# Side-chain replacements in a minibinder against a winged helix-turn-helix domain

A surface rich in arginine and lysine poses a chemical problem: acidic groups can pair with it, but water competes for every charge, so a binder must also fit the scattered nonpolar patches. Here such a surface belonged to a winged helix-turn-helix domain-containing protein from Eubacteriales, and the binder had 88 residues.

Target sequence: MEIFLDERVVRKNGENIDLACKEFELLKLLVSNKGLALTREIILERVWGFDYLGETRTVDMHIQKIRKKLDLFNEIKTIYKIGYRLEID

Starting binder: SPIPIRISPETKERIREYLVEFYKSLNSEEYDEDYLDWLLEVADDADTLEDAIDFLLSEAYQMRQSGKYVLYNLPMDAAKLIVEKAKQ

Computed backbone of the complex, before any changes:
């Protein structure tokens, strides 16, 4: 999987994968903080803004969509009762 | 794109009540009512039935990889009941 930050493109197996705007921003945040558990509240603030009035469960649905679109079920870990962590080796 | 099929709030509450009663009857040390509540809140907020089921299956996978057996069963059982009720 290749992430092109300037072009805002994700490529997997030679194919561009279409991510929604917030899905790409969430993936970028996880990559920038690889190996660190991020709380849902921090993710919501960083991707949607600290003045966003929505619920943290929007984070969970976006994570699920990223996992599915990019086949990252092994890499994006749910940290029980905390949030999410990207694990890349 | 398929037409969204939402679970009704009434169906969600019945699923919650059933799973709470079932897992409490097992005297499981790993039962977590707050985790079930979170699972159902996220699934209820999904735009489509498919998105709700995909979320629950994704979480079941995560719990299986962590070795938390009772927590693995909660998303799976919730997904099964949601699908069953959607067919009625």

All structures and effects were obtained by computation, and none was measured in an experiment. Each candidate was made from, and compared with, the best design so far, called the template. Replacements always refer to the binder.

## D to E at position 51 and E to A at position 59

Replacing D with E at position 51 and E with A at position 59 had a negative predicted effect. D51 had lain against target M61 and paired with K65, while E59 had formed a salt bridge with target R67 and a hydrogen bond to T78. Alanine can form neither bond, but the candidate had no reliable pose and the replacements could not be judged separately.

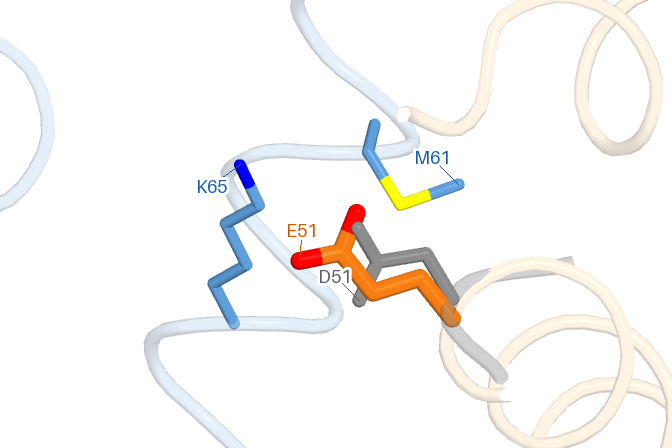
D to E at position 51 near target M61 and K65, with the old side chain gray, the new one orange and target residues blue. Here and below, any dashes link polar atoms that lie close in one sampled model; the text counts only contacts that most of the models share.

## Y to F at position 31

The replacement of Y with F at position 31 was predicted to improve binding, and this candidate became the template. Neither loop residue touched the target steadily. The backbone of binder Y35 gained a hydrogen bond to target Y80, while some packing on target M61 and Q64 disappeared, suggesting an indirect effect.

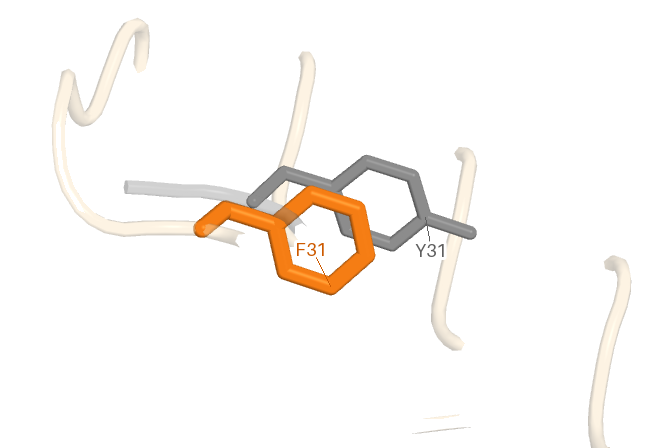
Y to F at position 31, with no target residue close enough to draw.

## D to P at position 44 and Y to F at position 61

With D to P at position 44 and Y to F at position 61, the candidate was predicted to bind far more weakly, and its placement was uncertain. D44 had no steady target contact, but proline could have disrupted helix 2. Binder Y61 had packed against target F73 and N74 and hydrogen-bonded to N74, so losing its hydroxyl may also have mattered.

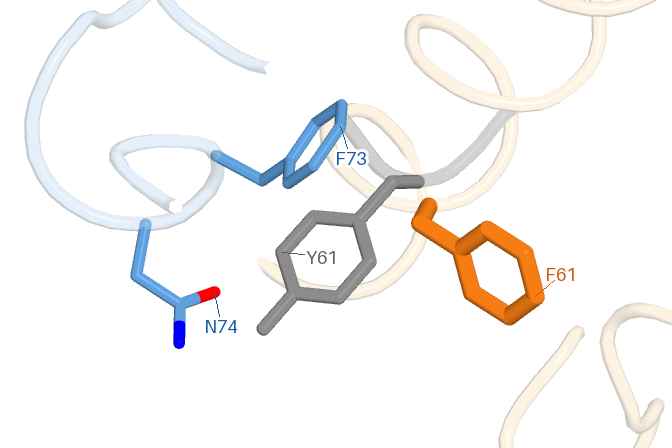
Y to F at position 61 beside target F73 and N74.

## Y to F at position 35 and S to E at position 58

The predicted effect of Y to F at position 35 with S to E at position 58 was strongly negative, and no dependable pose emerged. Y35 had engaged target Y80 through packing and a backbone hydrogen bond, both possible for phenylalanine. S58 had hydrogen-bonded to target R67 and rested against F73, where glutamate may have been too bulky, though it was not tested alone.

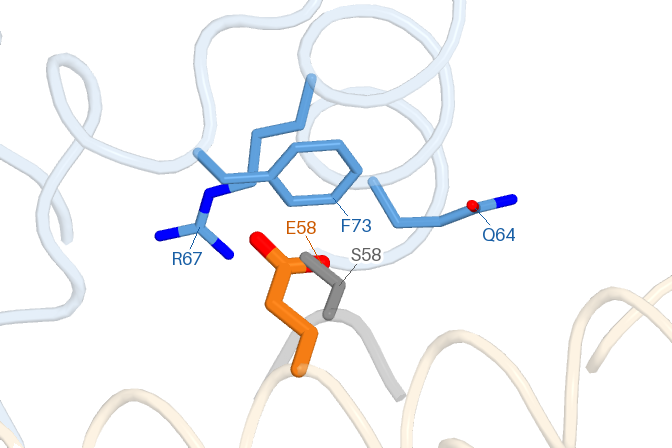
S to E at position 58, laid onto the template's pose, near target Q64, R67 and F73.

## A to V at position 78

Changing A to V at position 78 was predicted to impair binding severely. Neither residue made steady contact with the target, so the interface offered no explanation. Branched valine may have fitted helix 4 less well than alanine.

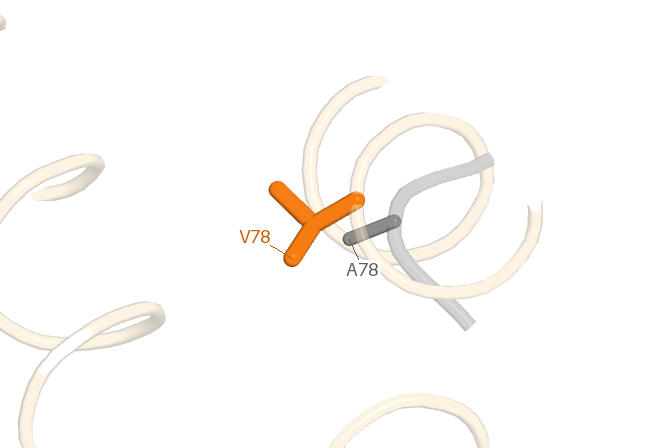
A to V at position 78, with no target residue within drawing range.

## D to E at position 45 and Y to I at position 61

Much weaker binding was predicted for D to E at position 45 combined with Y to I at position 61. D45 had packed and formed a salt bridge with target R57. Glutamate kept the charge but lengthened its reach, while isoleucine removed the ring and hydroxyl that had served target F73 and N74. The pose was unreliable, and either change could have been responsible.

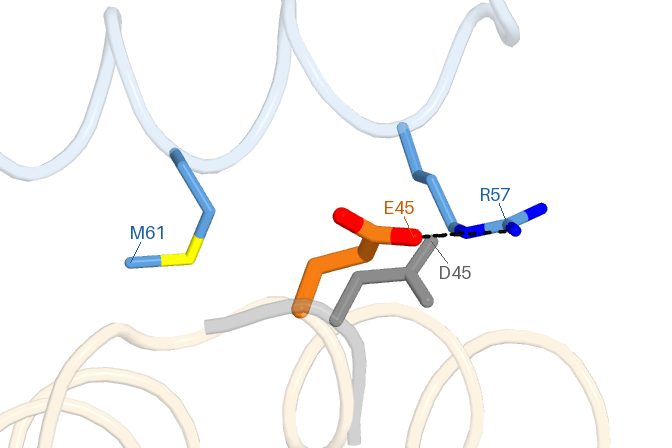
D to E at position 45 near target R57 and M61.

## E to D at position 41 and D to I at position 44

Together, E to D at position 41 and D to I at position 44 had a positive predicted effect, and both entered the template. Residue 41 only grazed target R57 before and after, and residue 44 still lacked steady contact. Binder F55 gained packing against target D60, perhaps through a small shift that could not be assigned to either replacement.

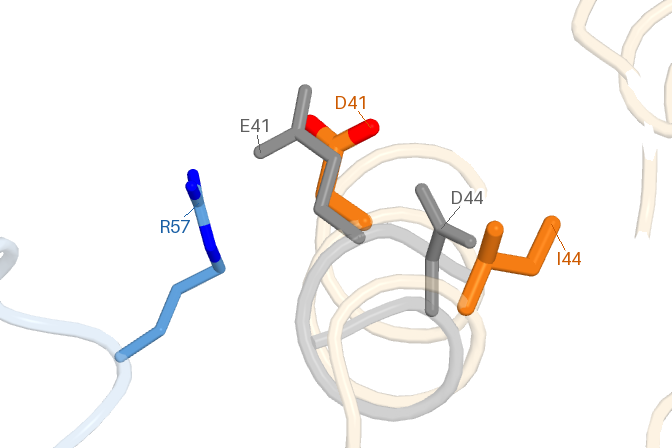
E to D at position 41 and D to I at position 44, with target R57.

## D to G at position 32 and D to T at position 54

The candidate carrying D to G at position 32 and D to T at position 54 was predicted to bind much more weakly and could not be placed with confidence. D32 had hydrogen-bonded to target Y80 and paired with K81, while D54 had paired with target K68. Removing acids that faced lysines at opposite sides of the site was a plausible cause.

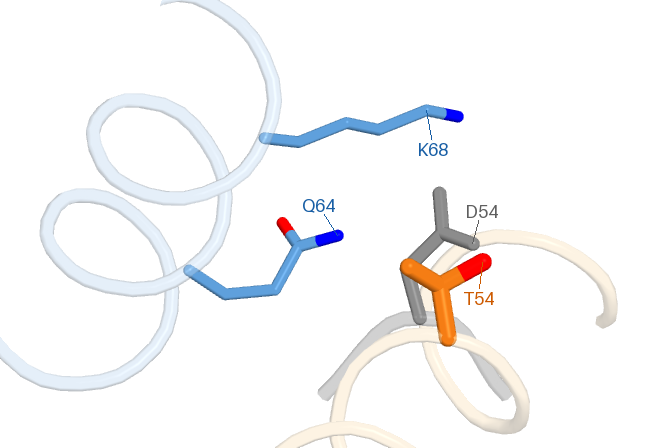
D to T at position 54 near target Q64 and K68.

## V to T at position 42

Replacing V with T at position 42 was predicted to impair binding. Valine had packed against target R57 and D60, whereas threonine touched only R57, and binder D45 lost its packing on that arginine. Since the two side chains are similar in shape, the position appeared to favor a nonpolar group over a hydroxyl.

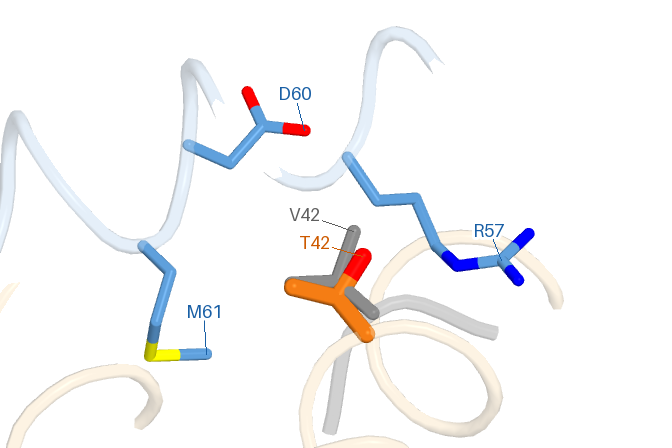
V to T at position 42 beside target R57, D60 and M61.

## F to Y at position 55

For F to Y at position 55, the predicted effect was negative. Phenylalanine had lain against target D60, M61 and Q64, but tyrosine lost D60. Binder D45 also lost packing on target R57, and new packing on R57, Q64 and Y80 did not compensate. The added hydroxyl may have displaced a closely fitted ring.

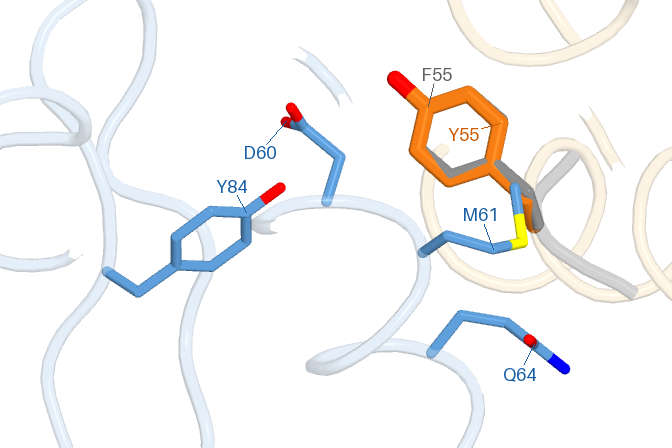
F to Y at position 55 among target D60, M61, Q64 and Y84.

## A to D at position 46

The replacement of A with D at position 46 was predicted to impair binding greatly, leaving no trustworthy pose. This loop alanine had only brushed target M61. A larger, charged group probably fitted poorly beside that nonpolar side chain, despite the site's overall positive charge.

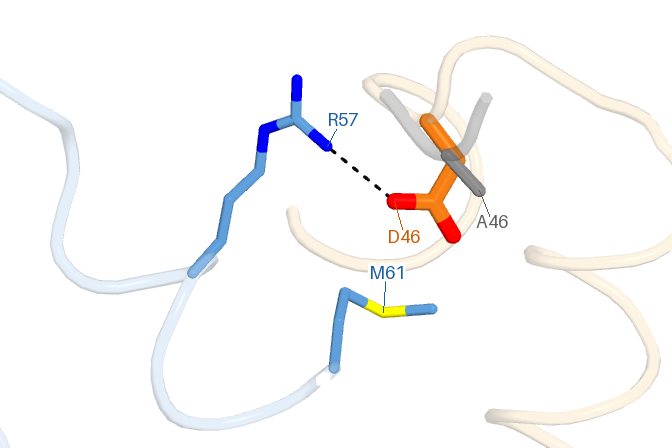
A to D at position 46 near target R57 and M61.

## E to D at position 50 and F to M at position 55

Combining E to D at position 50 with F to M at position 55 gave a strongly negative predicted effect and an uncertain pose. The shorter acid may have missed the salt bridge E50 had made with target K68. Equally, flexible methionine may have failed to reproduce the ring's packing against target D60, M61 and Q64.

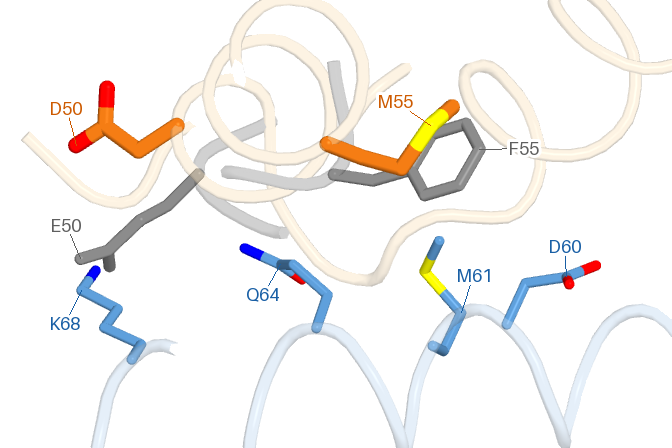
F to M at position 55 and E to D at position 50, with target D60, M61, Q64 and K68.

## A to M at position 46 and S to E at position 58

With A to M at position 46 and S to E at position 58, predicted binding was far weaker, and the binder found no reliable placement. Both replacements enlarged small residues, one beside target M61 and the other against R67 and F73. Crowding would fit the earlier results at both positions, although their contributions remained unresolved.

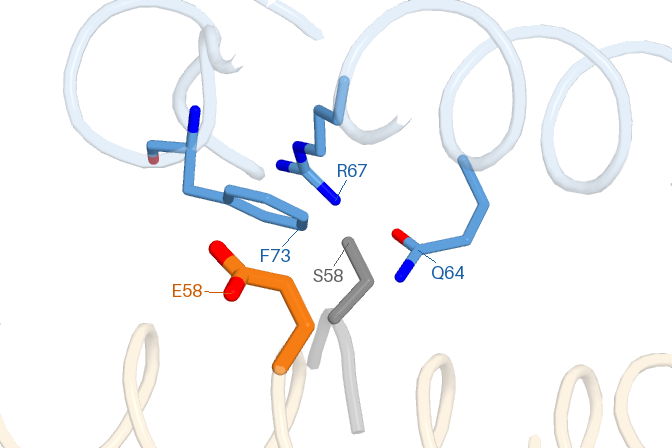
S to E at position 58 near target Q64, R67 and F73.

## S to G at position 58 and P to T at position 75

The candidate with S to G at position 58 and P to T at position 75 was predicted to bind more tightly and became the template. Glycine gave up the hydrogen bond to target R67 and scarcely touched F73, while residue 75 still had no steady contact. Packing appeared between binder V42 and target M61, binder D54 and target Q64, and binder K68 and target Y80, though binder Q62 lost a hydrogen bond to the backbone of target I76. Extra room at position 58 or relief of proline's constraint on helix 4 might have explained the gain.

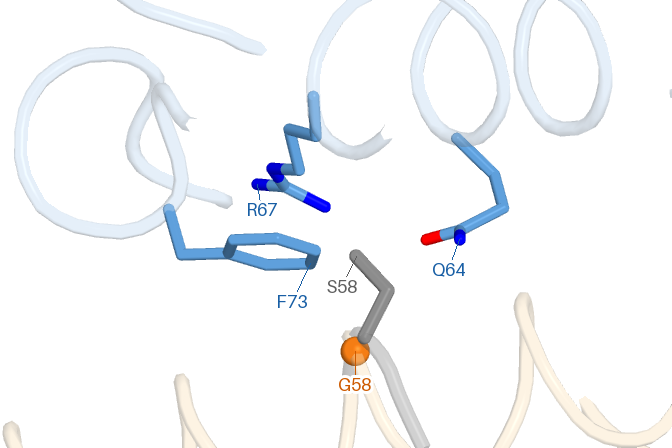
S to G at position 58 beside target Q64, R67 and F73.

## F to K at position 22

Changing F to K at position 22 had a positive predicted effect and was carried forward. Neither residue in helix 1 contacted the target steadily, and binder V42 lost its packing on target M61. The contacts therefore did not account for the gain.

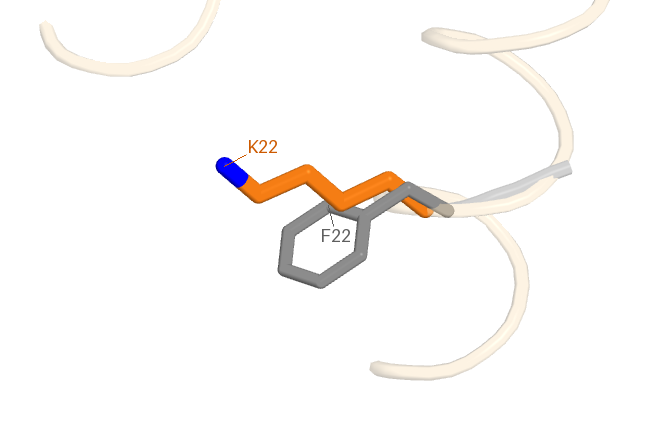
F to K at position 22, with no target residue near enough to show.

## E to W at position 59

Replacing E with W at position 59 was predicted to weaken binding sharply. Tryptophan packed against target T78 and Y84 but lost the salt bridge to R67 and the hydrogen bond to T78. Other contacts rearranged, with binder D32, W38 and D45 losing packing on target Y80, R40 and R57, respectively. As with the earlier alanine candidate, the result suggested that this position needed its carboxylate.

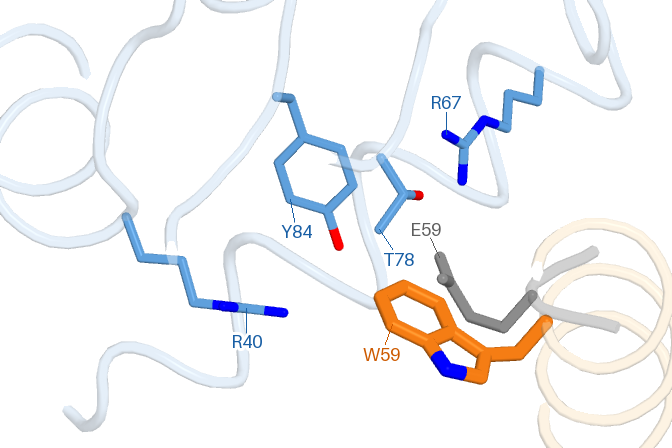
E to W at position 59 among target R40, R67, T78 and Y84.

## What the target wants from a binder

The best design was the template completed by F to K at position 22. It also carried Y to F at position 31, E to D at position 41, D to I at position 44, S to G at position 58 and P to T at position 75. It was predicted to bind far more tightly than the starting binder, with a confidently modelled interface.

Final binder: SPIPIRISPETKERIREYLVEKYKSLNSEEFDEDYLDWLLDVAIDADTLEDAIDFLLGEAYQMRQSGKYVLYNLTMDAAKLIVEKAKQ

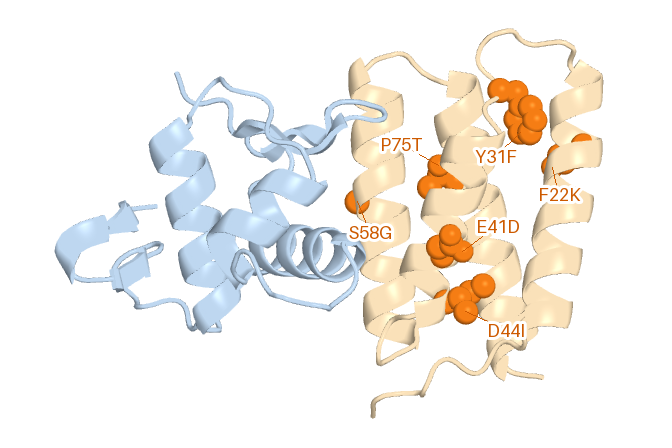
The final complex, with the target pale blue, the binder pale orange and side chains that differ from the start as orange spheres.

The predictions favored acids placed against particular target charges: binder D32 at K81, D45 at R57, D51 at K65, E50 and D54 at K68, and E59 at R67. Among these, the case for E59 was the most direct. Nonpolar V42 and F55 covered the target helix bearing R57, D60, M61 and Q64. Binder Y35 packed on target Y80, W38 on R40 and D60, and Y61 on F73 and N74, while Q62 hydrogen-bonded to target R67 and the nearby backbone.

The predictions also favored small residues at binder positions 46, 58 and 78, although the evidence at 58 came only from paired replacements. They disfavored added hydroxyls at 42 and 55, an acid at 46, and trading the charge at 59 for bulk. Overall, they favored preserving the main contact residues and making adjustments around them.